# Designing a nanobody against a plasmid stabilisation system protein

The target is an alphaproteobacterial plasmid stabilisation system protein, or possibly one domain of it: MIISGPAARDLDEILDYIAADNPAAAERVYKAIETAVQKLPQYPGLGRNGRHPETRELSVPGLPYLVVYHTSPDAVTILAVFHGARDLARALRERGQPG

The starting nanobody, numbered sequentially like the target: QVQLQESGGGLVQAGGSLRLSCAASGRTYTLNAMGWFRQAPGKEREFVAAINLKGGITYDADSVKGRFAISRDNAKNTVYLQMNSLKPEDTAVYYCAALLGLTSSLAEENFHYWGQGTQVTVSS

Folding the sequences together gives this model.
């Protein structure tokens, strides 16, 4: 399993945000994401078809995080980590659409 | 965020020894491994050694096997590179790097945290 530079930065931003108020919660969120994605090498089909071509999306159980990934015969690559509703709402606001 | 700081570089005569240190700070619970890469002038950066932070398993490049030893201090989030029997060919900038816990592949592209490097110069 491979993690892209952008996905590593996404994770840092998420954890920085949480840790500002609750460092212990940041660690718990990291471990939940880690546990969810560790299944992907054995079960690459766990996620749903992604919004972008040739990507899949895995929801982290019990949390509002979405892991975007790609599968190939040789590897699973983590492409992005989003806070689902928050990131979608932000994208819509930036385009001038109601959130 | 994880920050890495190297120390211990310098000038040493061939056949001598040097010990590099790398201290990790920040959210170190996100790390699976720490290690060392080096880059000589005009050459590509190459892997030197790494240690898995959870199991303590070590990995060495063939070019340094038997001469360099990587180790860690669990209490301080610090790894060390003991470099013995140094050769002029070991002259390079040595970089500490850290591997995020979401991957176990030691390929260079999976190391997302890097120190600024420390110069090691081995004179003949």
């Amino acid at each position: 399993m491979i993690i892209s530079g952008p996905a590593a930065r996404d994770l840092d931003e998420i954890l920085d945000y949480i840790a500002a108020d609750n460092p212990a919660a940041a660690e718990r969120v990291y471990k939940a994401i880690e546990t969810a994605v560790q299944k992907l090498p054995q079960y690459p089909g766990l996620g749903r078809n992604g919004r972008h071509p040739e990507t899949r999306e895995l929801s982290v159980p019990g949390l509002p995080y979405l892991v975007v990934y790609h599968t190939s015969p040789d590897a699973v690559t983590i492409l992005a980590v989003f806070h689902g509703a928050r990131d979608l709402a932000r994208a819509l606001r930036e385009r001038g659409q109601p959130g | 965020q994880v920050q890495l700081q190297e120390s211990g570089g310098g000038l040493v005569q061939a056949g001598g020894s040097l010990r590099l240190s790398c201290a990790a700070s920040g959210r170190t619970y996100t790390l699976n491994a720490m290690g060392w890469f080096r880059q000589a002038p005009g050459k590509e950066r190459e892997f030197v050694a790494a240690i898995n932070l959870k199991g303590g398993i070590t990995y060495d490049a063939d070019s340094v096997k038997g001469r360099f030893a990587i180790s860690r201090d669990n209490a301080k989030n610090t790894v060390y590179l003991q470099m013995n029997s140094l050769k002029p060919e070991d002259t390079a900038v040595y970089y500490c790097a850290a591997l995020l816990g979401l991957t176990s592949s030691l390929a260079e592209e999976n190391f997302h945290y890097w120190g600024q490097g420390t110069q090691v110069t081995v004179s003949s």

All structures and binding effects here are computed, not measured.

## Around the target's Tyr30

The binder's Thr30 and Gly101 both make backbone hydrogen bonds to the target's Tyr30, and Thr30 also packs against it. How does T30V/G101H change binding? It erodes predicted binding. Val30 keeps the packing and His101 bonds to the target's Glu34, but the binder's Thr103 and His112 lose contacts, suggesting that the added bulk shifts CDR3.

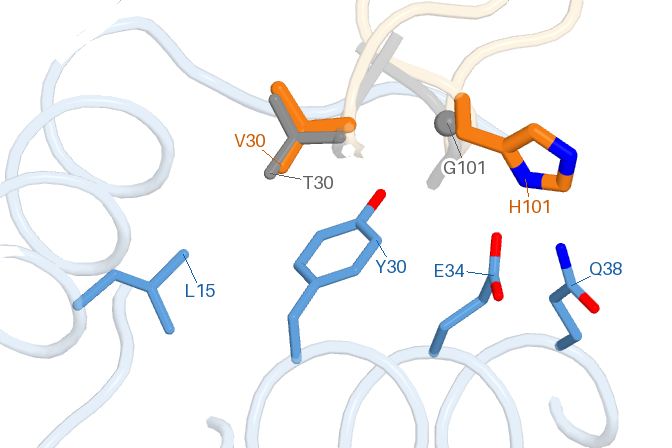
T30V/G101H near the target's Tyr30 and Glu34, with old side chains gray, new ones orange and target residues blue. The close-ups each come from a single predicted structure, whose polar contacts are dashed; only those that persist from model to model count as bonds in the text.

The binder's Arg27 forms salt bridges with the target's Asp12 and Asp16, while Tyr29 rests on the target's Glu27 and Tyr30. Does R27Y/Y29L favour binding? The prediction strongly disfavours it. Tyr27 reaches the target's Leu15, Ala19 and Ala26, but the aspartates lose their partner and Leu29 misses Tyr30. Either loss could matter.

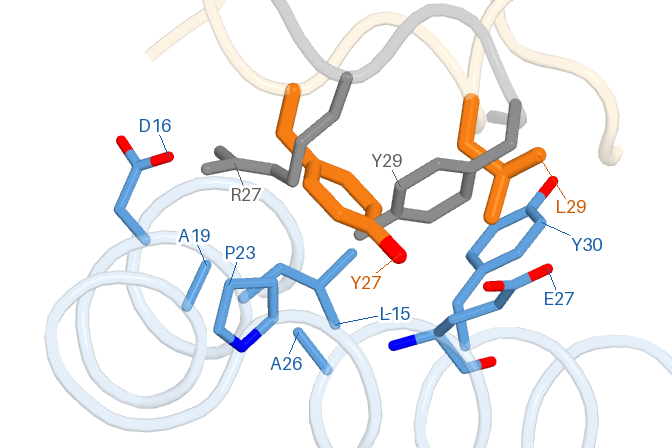
R27Y/Y29L near the target's Leu15, Asp16, Glu27 and Tyr30.

Does G101E/L102Y/S105E improve binding? Gly101 bonds to the target's Tyr30, Leu102 nestles among Ile3, Leu11, Tyr30 and Glu34, and Ser105 grazes Met1. Predicted binding worsens sharply, with no reliable placement. Crowding, or added negative charge near the target's Glu34, may be responsible.

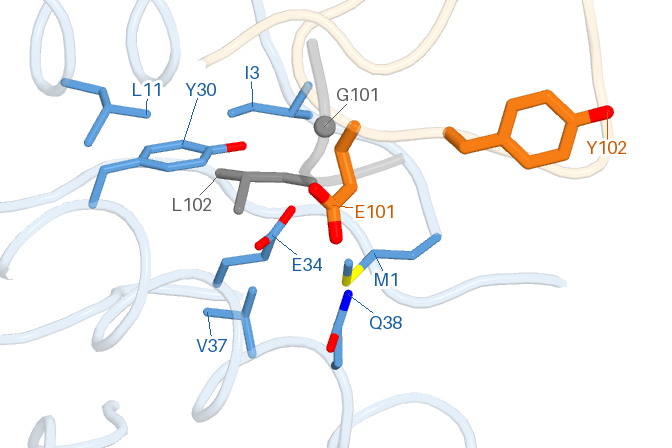
G101E/L102Y overlaid on the earlier pose, near the target's Ile3, Tyr30 and Glu34.

Would R27N/T30I, replacing the same salt-bridging Arg27 and the Thr30 that touches the target's Tyr30, beat the running best? Yes, it is predicted to bind better, and both changes carry forward. Asn27 hydrogen-bonds to the target's Asp16, and Ile30 packs on Tyr30. Extra hydrophobic surface may help, though the salt bridges and both backbone bonds to Tyr30 disappear.

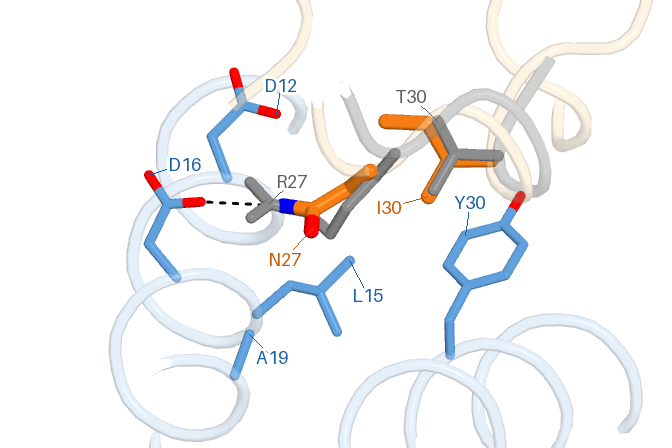
R27N/T30I near the target's Asp12, Asp16 and Tyr30.

## Along the target's N-terminus

What does A33V/N110Y/H112L do to binding? The binder's Ala33 has no steady contact, Asn110 brushes the target's Ile2, and His112 bonds to Ile3's backbone while packing on Ser4 and Ala8. Predicted binding erodes badly. Tyr110 gains packing on Ile2, but Leu112 hardly engages, and its side chain cannot hydrogen-bond, a plausible cause.

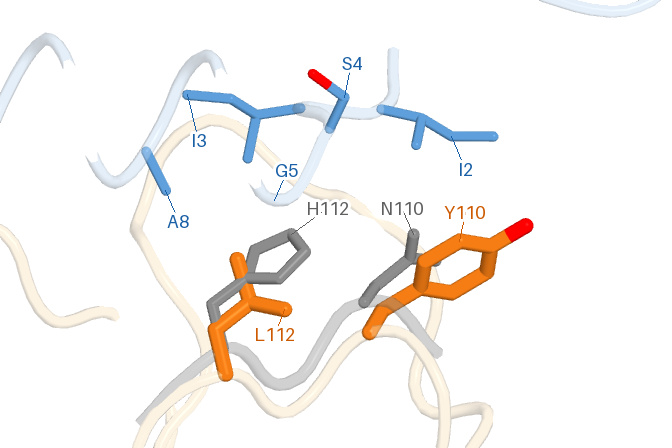
N110Y/H112L beside the target's Ile2, Ile3, Ser4 and Ala8.

Is L100A/S104T/H112L favourable? Besides that histidine, it replaces Leu100, which packs on the target's Ile3, and Ser104, which skims Met1. It disfavours binding in the model. Thr104 gains a backbone bond with Met1, but Ala100 and Leu112 make only glancing contact, which probably outweighs the gain.

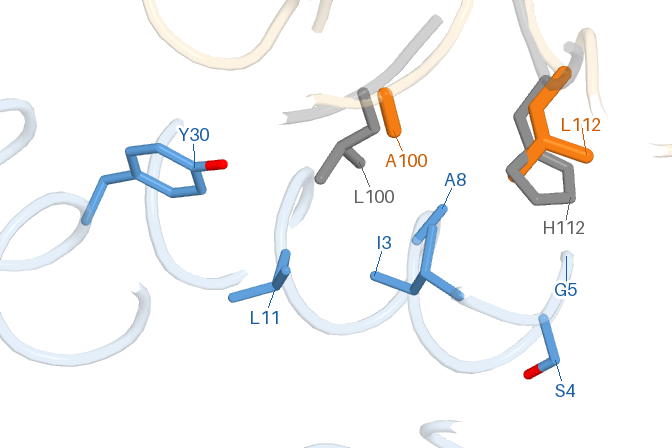
L100A/H112L near the target's Ile3, Ser4 and Ala8.

## The helices and their edges

Does Y29S/S104G improve or worsen binding? The binder's Tyr29 covers the target's Ala26, Glu27 and Tyr30, while Ser104 only skims Met1. The prediction is much worse, and no dependable pose emerges. Losing the broad aromatic ring seems the likelier cause.

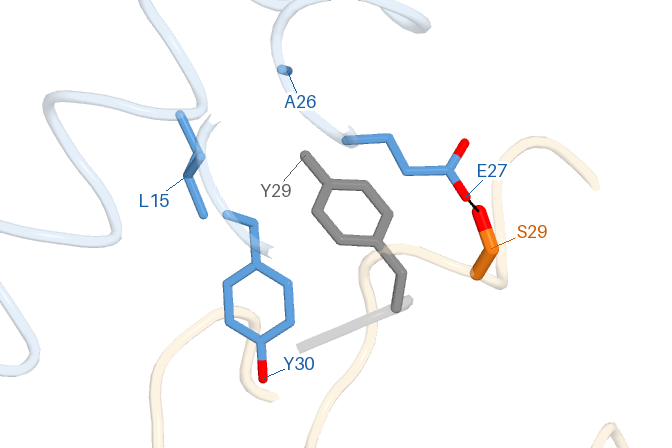
Y29S near the target's Ala26, Glu27 and Tyr30.

The binder's Lys54 pairs with the target's Glu34, though close to the like-charged Lys31, and Leu102 packs on Ile3, Glu34 and Val37. Is K54N/L102K a better binder? No, it is predicted to be far weaker, without a credible pose. It removes a salt-bridging residue and puts charge into a largely greasy site, both potentially costly.

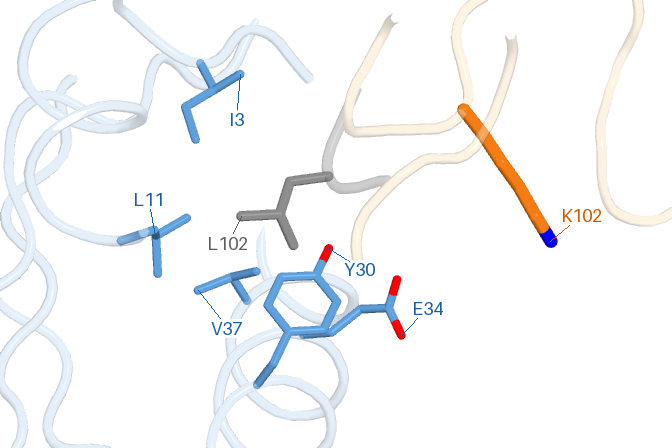
L102K overlaid on the earlier pose, near the target's Ile3, Glu34 and Val37.

How does N32G/L100F/S104T affect binding? The binder's Asn32 has no steady contact, Leu100 touches the target's Ile3, and Ser104 skims Met1. It greatly boosts predicted binding and becomes the running best. Phe100 spans the target's Ile3, Ala8, Leu11 and Tyr30, Thr104 bonds to Met1's backbone, and Gly32 makes no lasting contact. Fuller hydrophobic packing and an anchored N-terminus probably help, though no change is tested alone.

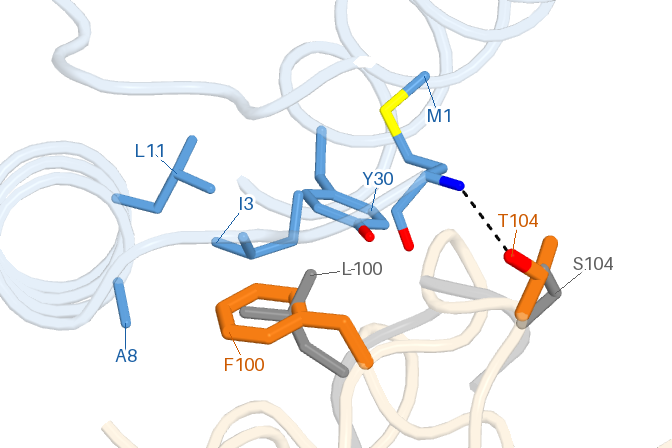
L100F/S104T near the target's Met1, Ile3, Ala8, Leu11 and Tyr30.

Does Y29F/T104N/Y113F favour binding? Tyr29 lies on the target's Ala26, Glu27 and Tyr30, Thr104 holds Met1, and Tyr113 packs on and hydrogen-bonds to Asp12. The model strongly disfavours it. Phe29 keeps its packing, but Asn104 loses the backbone-to-backbone bond, and Phe113, lacking a hydroxyl, nearly releases Asp12. Those polar losses may contribute.

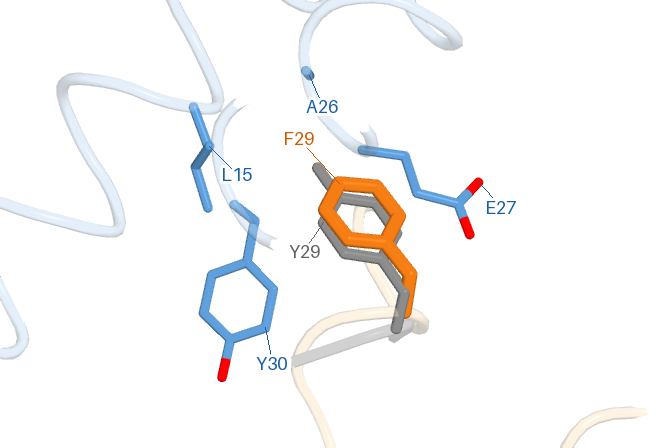
Y29F beside the target's Ala26, Glu27 and Tyr30.

The binder's Phe100 fills the patch around the target's Leu11, and Leu102 meets Ile3, Glu34, Val37 and Gln38. Is F100Y/L102F an improvement? It worsens predicted binding. Tyr100 adds a bond to the target's Ala8 backbone, and Phe102 extends to Met1, Leu11 and Tyr30. These richer contacts do not explain the decline.

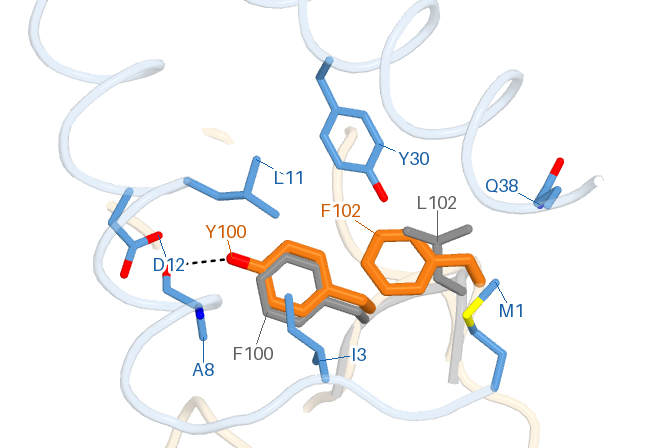
F100Y/L102F near the target's Ile3, Ala8, Leu11 and Tyr30.

## Asp16 and the hydrophobic patch

Would N27D/N110R beat the running best, given that Asn27 bonds to the target's Asp16 and Asn110 brushes Ile2? No, predicted binding is far worse and the pose uncertain. Asp27 cannot donate the side-chain hydrogen bond and would probably repel Asp16, though Arg110 may contribute too.

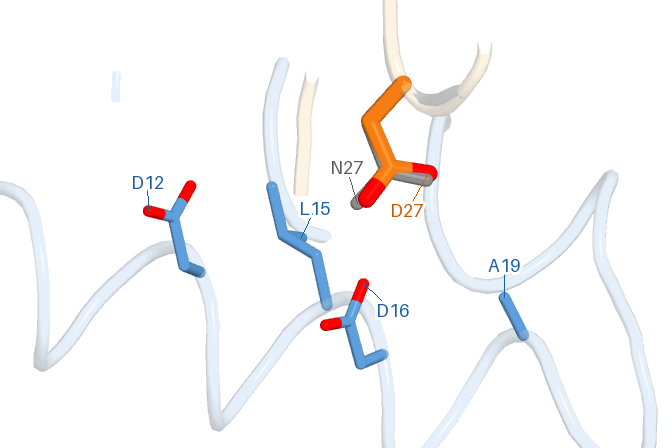
N27D overlaid on the earlier pose, near the target's Asp12 and Asp16.

What happens with F100L/L102V, which replaces the two residues packed around the target's Ile3? Predicted binding erodes. Leu100 loses the target's Leu11 and Tyr30, and Val102 loses Gln38, suggesting that the smaller pair underfills the surface.

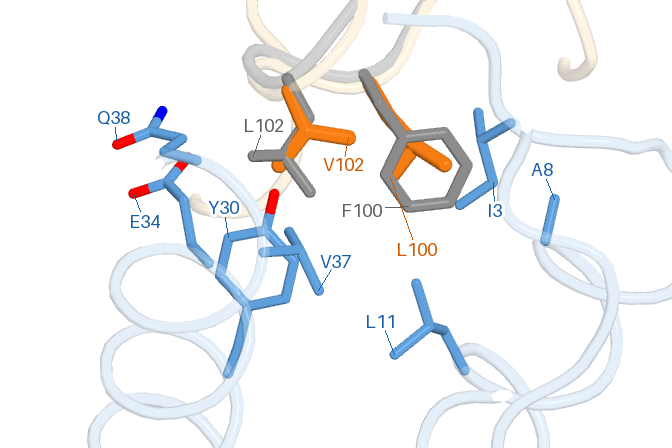
F100L/L102V near the target's Ile3, Leu11, Tyr30 and Gln38.

Does N27S/Y29F favour binding, replacing the Asn27 bonded to the target's Asp16 and the Tyr29 resting on its helix? It is strongly disfavoured in the prediction. Ser27 merely grazes the target's Leu15, apparently too short to reach Asp16. Phe29 packs as before, yet it also featured in an earlier steep decline, so the missing hydroxyl may matter.

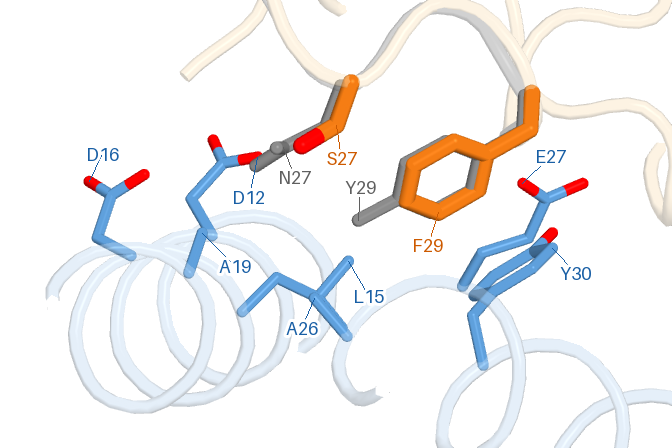
N27S/Y29F near the target's Leu15, Asp16, Glu27 and Tyr30.

Does Y29D/F100L/L102F improve binding? Tyr29 and Phe100 both touch the target's Tyr30, while Leu102 lies against Glu34 and Val37. Predicted binding worsens greatly, with no trustworthy pose. Asp29 may clash electrostatically with the target's Glu27, and Leu100 probably gives up packing.

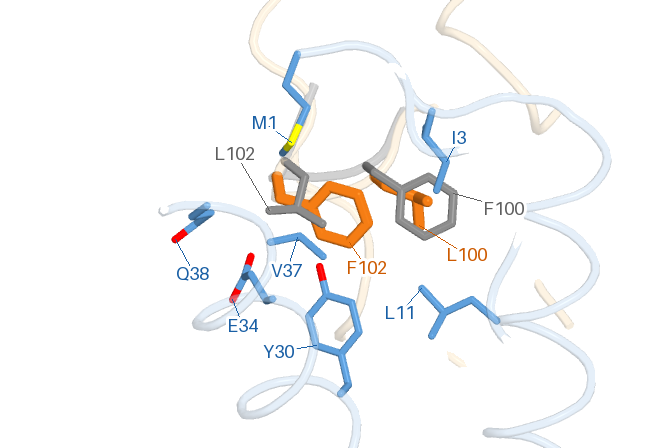
F100L/L102F near the target's Ile3, Leu11, Tyr30 and Val37.

## Ile3 and the polar contacts

The binder's Phe100 packs on the target's Ile3, and His112 bonds to that residue's backbone. Is F100L/H112L a better binder? No, it is predicted to be much weaker. Leu100 again misses the target's Leu11 and Tyr30, and Leu112 loses the bond, probably loosening CDR3 at both positions.

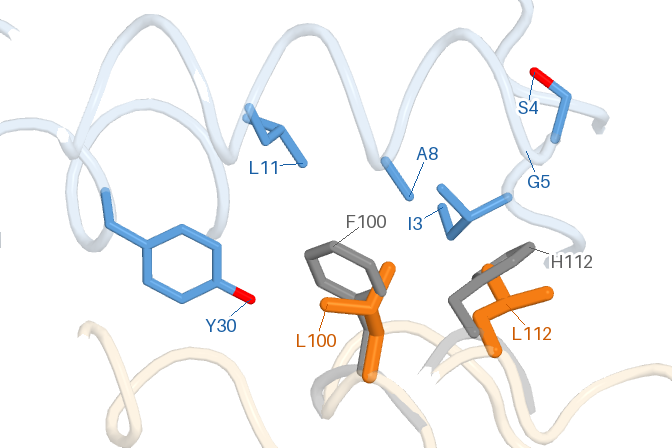
F100L/H112L near the target's Ile3, Ala8, Leu11 and Tyr30.

How does Y29E/T104W/H112I change binding? Tyr29 rests on the target's Glu27 and Tyr30, while Thr104 and His112 hold the backbone of Met1 and Ile3. Predicted binding falls steeply, leaving no convincing pose. Charge repulsion at 29, bulk at 104 and a lost bond at 112 are all plausible causes.

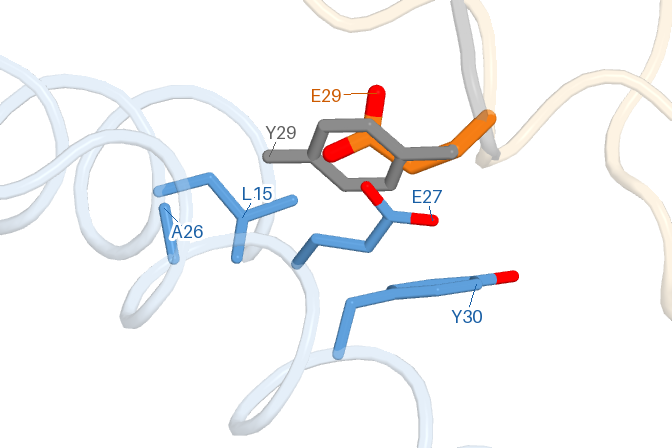
Y29E overlaid on the earlier pose, near the target's Glu27 and Tyr30.

Is L102Y/Y113N favourable, with Leu102 packed between the target's Ile3 and Val37, and Tyr113 bonded to Asp12? It heavily disfavours predicted binding, and placement is unreliable, as in the earlier Tyr102 round. Tyrosine may fit poorly there, and Asn113 may fall short of Asp12.

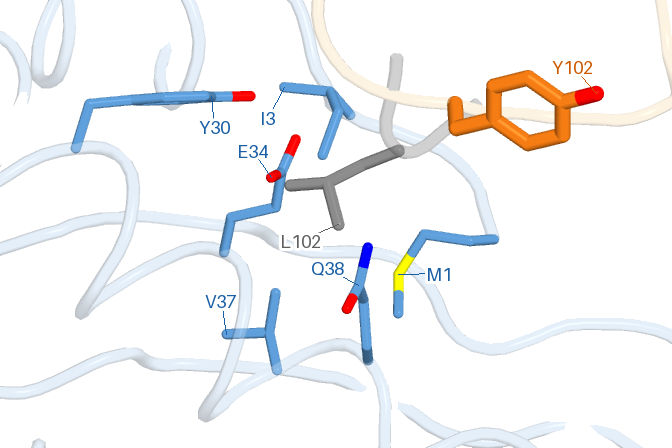
L102Y overlaid on the earlier pose, near the target's Ile3, Glu34 and Val37.

Does N27E/T103S improve or worsen binding? Asn27 bonds to the target's Asp16, while Thr103 only brushes Met1 and Ile3. It worsens predicted binding. Ser103 stays equally peripheral, but the binder's Glu27 packs on Leu15 and brings negative charge close to Asp16, the likelier culprit.

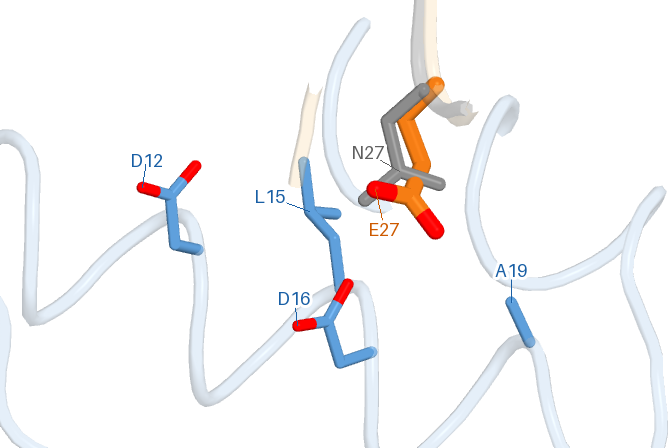
N27E near the target's Leu15 and Asp16.

## What this target wants

The overall best carries R27N/T30I/N32G/L100F/S104T, with a confidently modelled interface and far better predicted binding than the start: QVQLQESGGGLVQAGGSLRLSCAASGNTYILGAMGWFRQAPGKEREFVAAINLKGGITYDADSVKGRFAISRDNAKNTVYLQMNSLKPEDTAVYYCAALFGLTTSLAEENFHYWGQGTQVTVSS

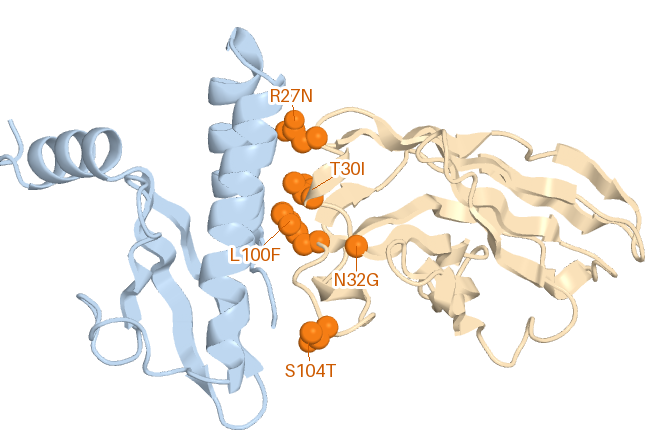
The final complex, with the target pale blue, the binder pale orange and changed side chains as orange spheres.

The predictions favour a hydrophobic centre: the binder's Phe100 across the target's Ile3, Ala8, Leu11 and Tyr30, with Leu102 alongside, and Tyr29 and Ile30 on the Tyr30 helix. Around it they favour well-placed hydrogen bonds, from the binder's Asn27 to Asp16, Tyr113 to Asp12, and Thr104 and His112 to the target's N-terminal backbone.

Changes came in groups, so individual preferences remain inferences. The predictions argue against acidic residues at binder positions 27 and 29, smaller side chains at 100, bulk at 101, aromatic rings or charge at 102, and replacing Tyr29, His112 or Tyr113.